Q: The target is a bacterial plasmid stabilization protein: MKVKIDKSFEKDTKKVKDKKLLAKVADVIEQVQSSENNRGIKNLKKLKGSHNCYRIRVGEYRIGIIIEGEMVEFIRFLPRKNVYDQFP

The starting binder is a nanobody: QVQLVESGGGLVQAGGSLRLSCAASGFTISGYVMGWYRQAPGKQRELVAAILFGFFTKYADFVEGRFTISRGNAKNTVYLQMNSLSVEDTAVYYCATSEYVNDVNNPDYWGQGTQVTVSS

A model of the two together, with the target as the first chain:
Amino acid sequence: MKVKIDKSFEKDTKKVKDKKLLAKVADVIEQVQSSENNRGIKNLKKLKGSHNCYRIRVGEYRIGIIIEGEMVEFIRFLPRKNVYDQFP
Amino acid sequence: QVQLVESGGGLVQAGGSLRLSCAASGFTISGYVMGWYRQAPGKQRELVAAILFGFFTKYADFVEGRFTISRGNAKNTVYLQMNSLSVEDTAVYYCATSEYVNDVNNPDYWGQGTQVTVSS
């Protein structure tokens, strides 16, 4: 799938100092690139109330993404408790 | 218009160092894949290094820890610090960018290039 990164995602990742967690984010980006469709994306869940919005679980954090066809846009990187309030 | 302008090339003796700069205009480098590529005479253009976020970096195997890609978002500029240069590093070095992470091997926009010449 094609991956695009939103400026908000980059801003969220700059708040995180945990290098191990950031390495997991890099692994998720590569995994999504290698996937043919959303079924191949691990730890994926569709978010209710918003069209084409999903999250990927990474430890206590969530990656908020939009999936349109073969394109995946990484929008937010938030603590688990915040993703439903701040994403989209 | 999107524009990438490389600078910092020149003549350097083997074992020396150079720092290349790529100033971007017409877009903000945040969220883009920024990369350095090189083309030696008679060879195909090849990836040297790419960066996204300042922590998601990729280097070609021939770099062998000698080069470091970085970026300054405030200056909208990408850098390549090249250390321990050898004659095999002689090439035109290009800055390029992609909107999609997947397109690092086929960038959307290219700079004009800067010549790096390493003498023995």

A: All structures and outcomes here are computed predictions, not laboratory measurements.

Q: Numbering sequentially along each chain, the first trial is F56L in the binder's CDR2, where phenylalanine rests against target A26 and I29. How does it alter recognition?

A: Predicted recognition improves, making this the reference, the design that further substitutions build on. L56 only grazes target A26, while binder F55 gains target V25 and some other contacts lapse. A smaller side chain may let the loop settle differently against the helix.

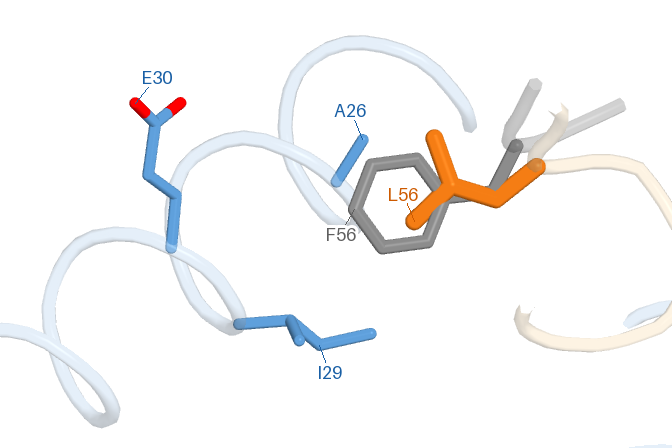
F56L near target A26, I29 and E30, with the old side chain gray, the new orange and target residues blue. Only one of the repeated predictions is pictured each time, with dashes for its possible hydrogen bonds; some don't hold up in repeat predictions, and the text doesn't count them.

Q: G31 in CDR1 hydrogen-bonds through its backbone to target E10. Would G31M bind better or worse?

A: Far worse, by prediction. No reliable binding arrangement emerges, perhaps because this spot lacks room for a side chain.

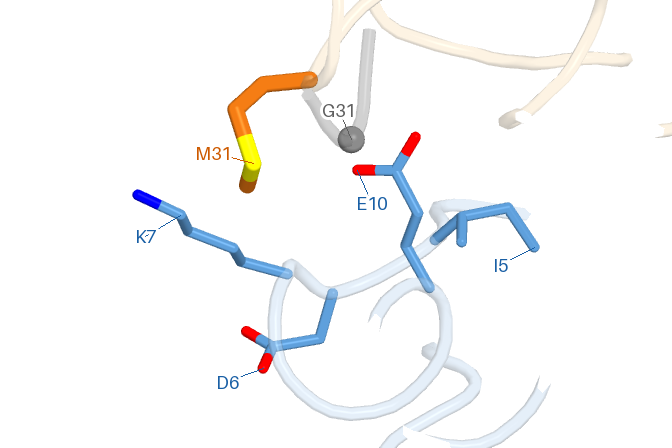
G31M beside target I5, D6, K7 and E10.

Q: Binder F53 contacts target I5, F9, E10, T13 and I29, while D103 in CDR3 brushes target K2. Does F53I with D103M retain the reference's binding?

A: It is predicted to fall short. I53 keeps only target I5, and M103 has no stable partner. Reduced packing at 53 is a plausible cause, though neither substitution is isolated.

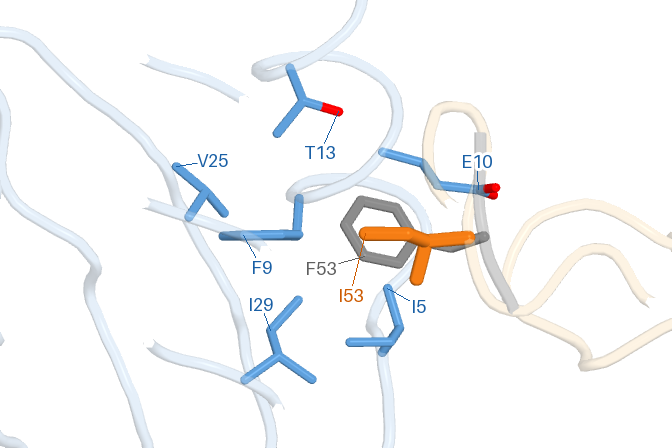
F53I among target I5, F9, E10, T13 and I29.

Q: In CDR3, E99 forms a salt bridge with target K4, and Y100 lies against target K2, K4 and M71. What do E99R and Y100V do to recognition?

A: Modelled recognition worsens sharply, leaving the binder's placement uncertain. Valine may cover the target strand too poorly, but its effect cannot be separated here from the charge reversal.

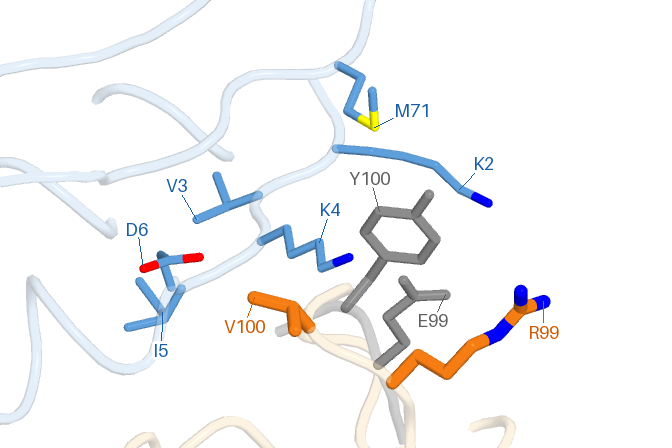
E99R and Y100V overlaid on the earlier pose, near target K2, K4 and M71.

Q: Binder S30 skims target K7 and E10, while binder N102 hydrogen-bonds to the backbone of target M1 and V3. Is S30N with N102L worth ordering?

A: Predicted binding drops steeply, with no dependable pose. Leucine's side chain cannot make asparagine's hydrogen bonds, which may matter, although S30N could contribute.

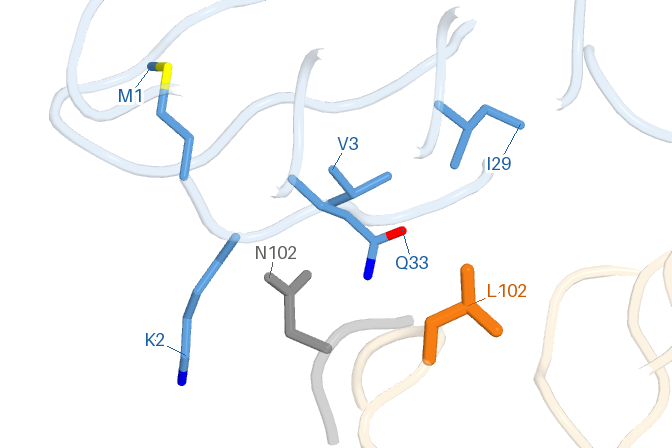
N102L overlaid on the earlier pose, near target M1, K2 and V3.

Q: Binder L56 lightly touches target A26. Does L56D match, exceed or fall short of the reference?

A: Its computed binding falls far short, and no clear interface forms. Even a light contact may be a costly place for a carboxylate, which would sit near nonpolar surface and target E30.

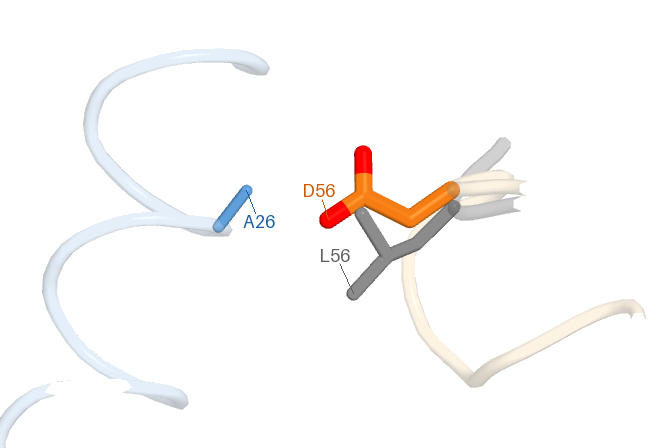
L56D overlaid on the earlier pose, beside target A26.

Q: Binder G54 just reaches target E10, and binder N102 holds the backbone of target M1 and V3. How does recognition respond to G54L with N102G?

A: It is predicted to worsen greatly, with no settled pose. Leucine might crowd CDR2, while glycine removes a hydrogen-bonding side chain from CDR3; either could be responsible.

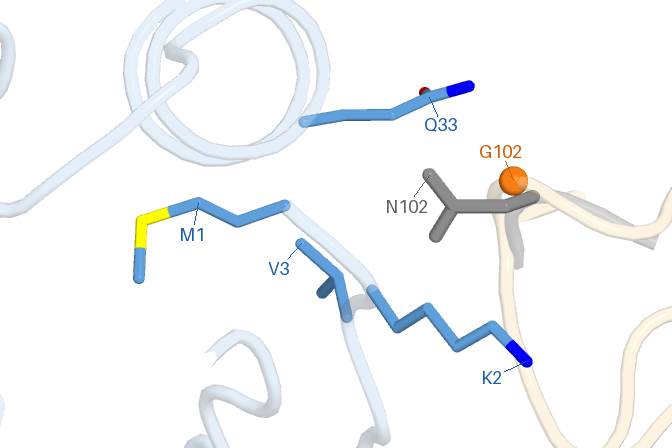
N102G near target M1, K2, V3 and Q33.

Q: Binder Y100 covers target K2, K4 and M71. Its neighbour V101 pairs backbones with target V3 and touches target I5. Is Y100D with V101L better or worse?

A: Much worse in predicted binding, and the contacts are unresolved. Losing the ring, or valine's strand-favoring shape, could disturb the pairing.

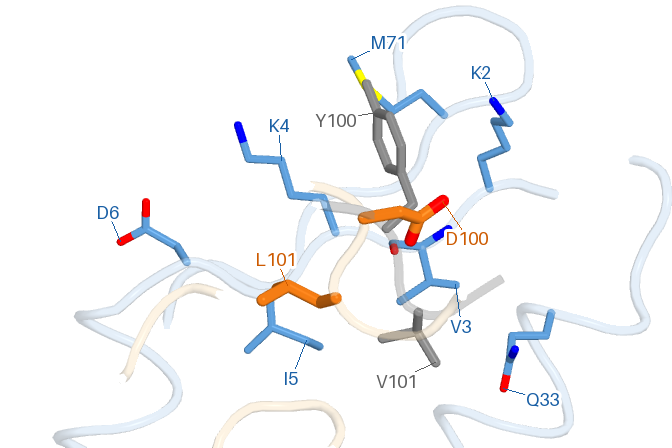
Y100D and V101L overlaid on the earlier pose, near target K2, V3, K4 and I5.

Q: L56K changes the binder's light contact with target A26, and Y100F its ring against target K2, K4 and M71. Does the pair keep up with the reference?

A: It exceeds it in predicted binding and becomes the reference. K56 grazes target E30, while F100 keeps the ring's partners and adds target V3. Binder F53 gains target A26 but loses F9 and E10. The tyrosine hydroxyl seems dispensable, though either substitution could supply the gain.

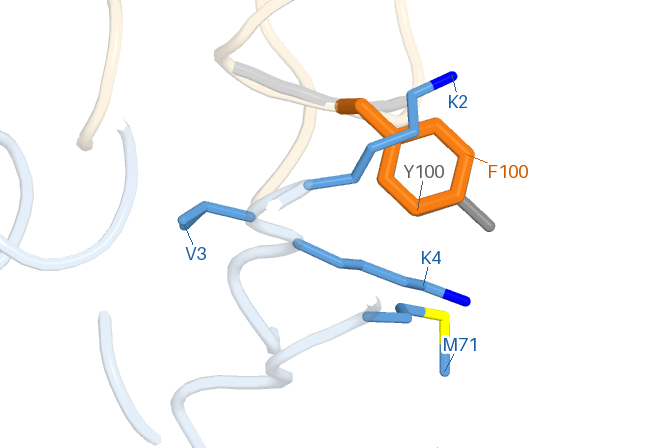
Y100F beside target K2, V3, K4 and M71.

Q: Binder G31 bonds to target E10, and binder D103 now forms a salt bridge with target K2. How do G31L and D103T affect recognition?

A: Predicted recognition deteriorates badly, without a trustworthy pose. Bulk at 31 is suspect, given G31M, and removing the salt bridge may add to the cost.

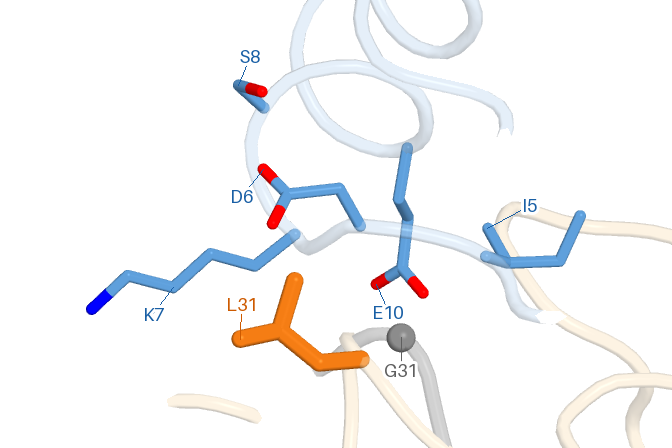
G31L overlaid on the earlier pose, near target I5, K7 and E10.

Q: Would G31T with E99R be one to order? These binder positions supply the hydrogen bond to target E10 and the salt bridge to target K4.

A: Binding is expected to be far weaker, and the binder finds no convincing placement. Threonine may also be too large at 31, while arginine's part remains unclear.

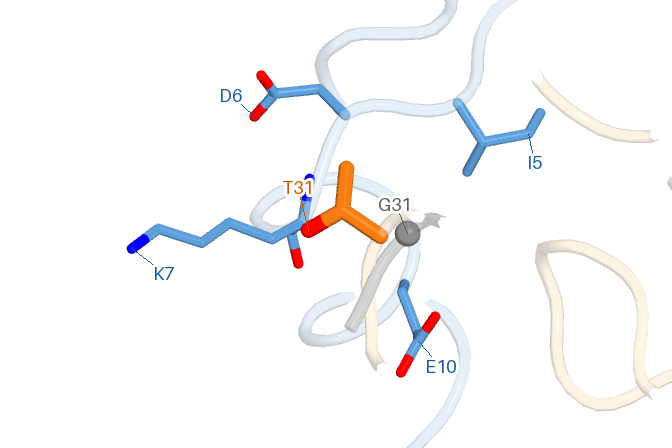
G31T overlaid on the earlier pose, near target I5, K7 and E10.

Q: Binder E99 pairs with target K4, and binder V101 nestles against target V3, I5 and Q33. Does E99R with V101Y preserve binding?

A: It falls well short in the prediction, with no defined interface. Tyrosine may overfill valine's space, though the pair does not establish that.

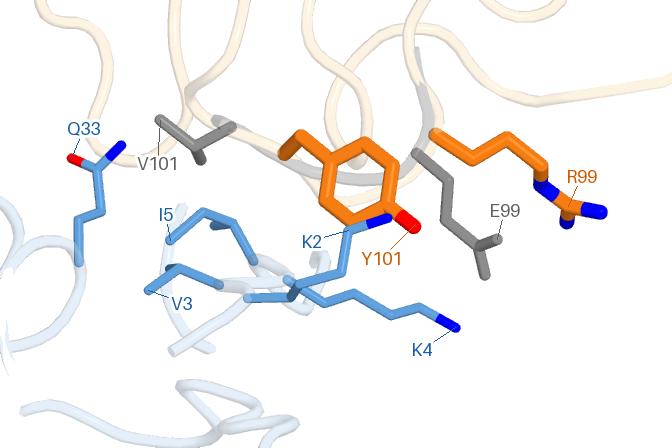
E99R and V101Y overlaid on the earlier pose, near target V3, K4, I5 and Q33.

Q: Binder F53 now touches target I5, A26 and I29, and binder K56 skims target E30. How do F53L and K56L change recognition?

A: Modelled recognition improves, and both enter the reference. L53 sits against target F9 and E10, and L56 against target A26. Binder S30 gains target K7, and binder N73 hydrogen-bonds to target E10, although binder F55 loses some packing. Together the leucines may fit the helices more comfortably.

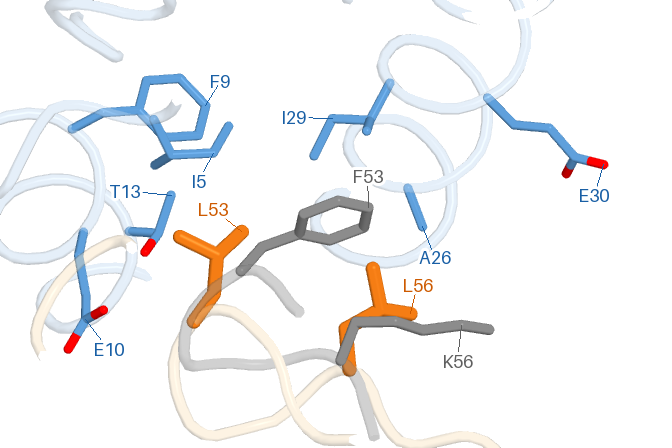
F53L and K56L near target F9, E10, A26 and E30.

Q: Binder L53 meets target F9 and E10, while binder N102 bonds to target M1 and V3. Would L53K with N102Y bind better or worse?

A: Far worse, according to the prediction, which yields no firm pose. Lysine may bury a charge, and tyrosine probably cannot reproduce asparagine's compact hydrogen bonding.

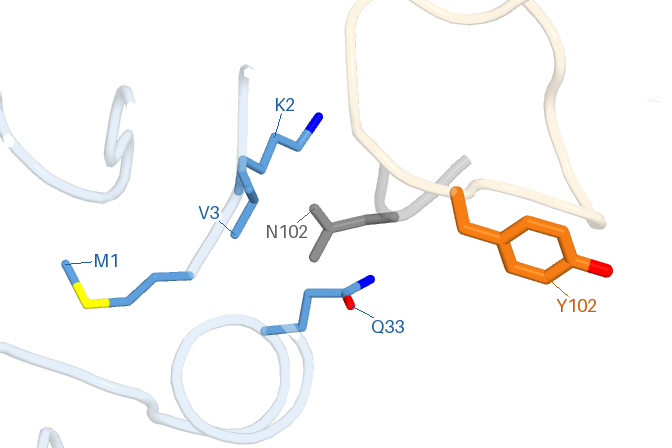
N102Y overlaid on the earlier pose, near target M1, K2, V3 and Q33.

Q: Binder G31 bonds to target E10, and binder F100 covers target K2, K4 and M71. Does G31S with F100Y measure up to the reference?

A: Its predicted binding falls far short. S31 touches target I5 and K7 but loses the E10 bond, and binder S30 loses target K7. Y100 keeps the ring's contacts and was tolerated earlier, so serine is the likelier cause.

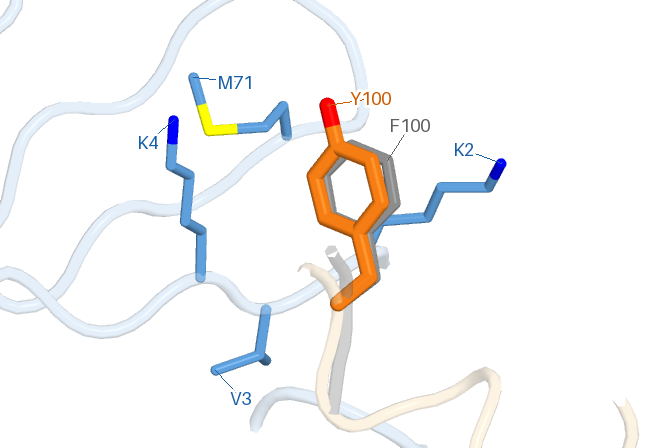
F100Y beside target K2, V3, K4 and M71.

Q: In CDR2, L52 leans on target I5 and F55 on target L22. What happens to recognition with L52F and F55L?

A: Computed recognition worsens greatly, and no contacts can be assigned reliably. The swap preserves overall hydrophobicity, suggesting that shape matters at one or both sites.

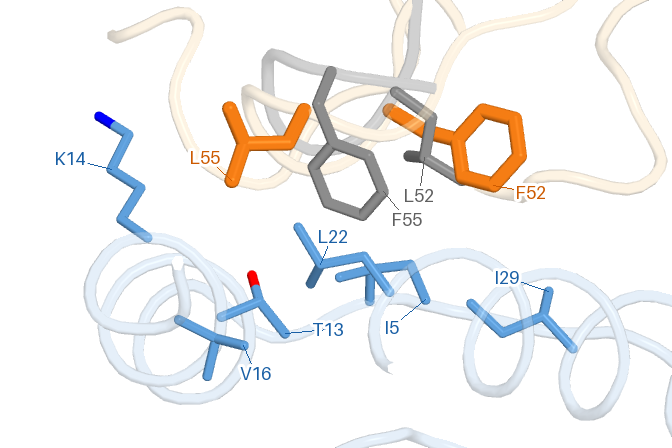
L52F and F55L near target I5, T13, L22 and I29.

Q: Binder L56 rests on target A26, and binder E99 pairs with target K4. Should I consider ordering L56I with E99R?

A: Predicted binding improves, and this becomes the reference. I56 keeps target A26. R99 still lies along target K4, hydrogen-bonds to the backbone of target I5 and forms a salt bridge with target E73. Binder D103 also pairs with target K2 again. Arginine's reach may help, though isoleucine could share the credit. The earlier losses involving E99R probably reflect its companion substitutions or the different background.

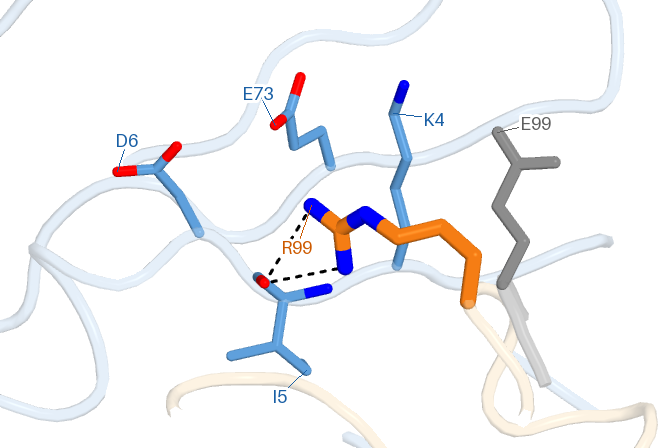
E99R among target K4, I5, D6 and E73.

Q: Binder S30 touches target K7, and binder D103 has that salt bridge to target K2. Does S30D with D103Y retain binding?

A: It is predicted to fall far short, with no credible pose. Losing the salt bridge may hurt, but the contacts do not explain why aspartate near a lysine would.

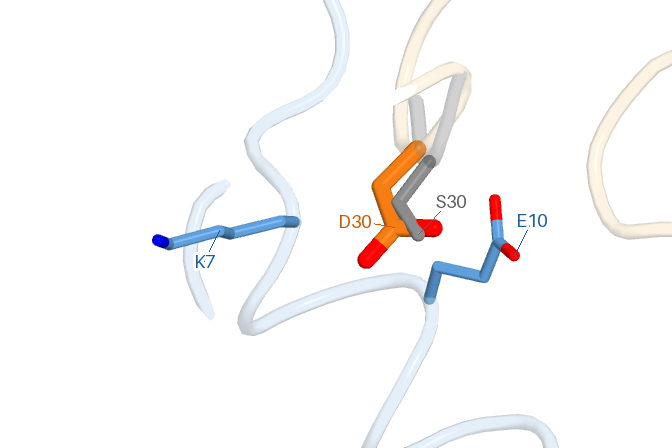
S30D overlaid on the earlier pose, near target K7 and E10.

Q: Which design comes out best overall?

A: The one carrying F53L, F56I, E99R and Y100F, which has a confidently modelled interface and far better predicted binding than the start: QVQLVESGGGLVQAGGSLRLSCAASGFTISGYVMGWYRQAPGKQRELVAAILLGFITKYADFVEGRFTISRGNAKNTVYLQMNSLSVEDTAVYYCATSRFVNDVNNPDYWGQGTQVTVSS

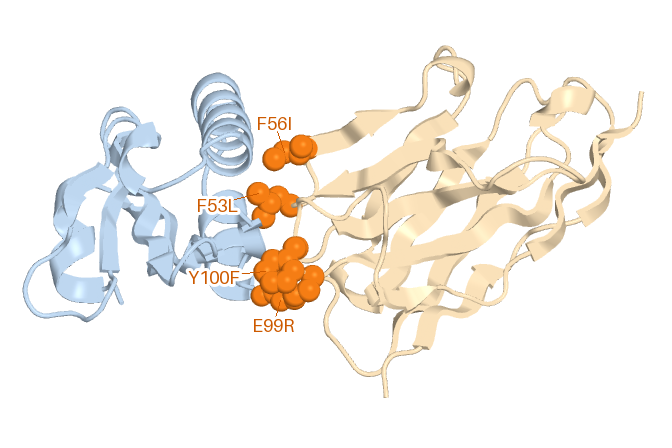
The final complex, with the target pale blue, the binder pale orange and side chains that differ from the start as orange spheres.

Q: What does this target want from a binder?

A: Along the target's strand, the predictions favor a CDR3 with an aromatic ring at 100, valine at 101 pairing with target V3, and asparagine at 102 bonding to the target backbone. On either side, binder R99 and D103 complement target E73 and K2.

Against the helices, they favor nonpolar CDR2 side chains: leucine at 53 by target F9, phenylalanine at 55 by target L22 and isoleucine at 56 by target A26, though lysine is tolerated at 56. Target E10 is held by the binder's G31 backbone and framework R71.

They disfavor aspartate at 56 and every replacement tried for G31. Removing the ring at 100, enlarging 101 or replacing N102 also looks risky, although that evidence comes only from paired substitutions.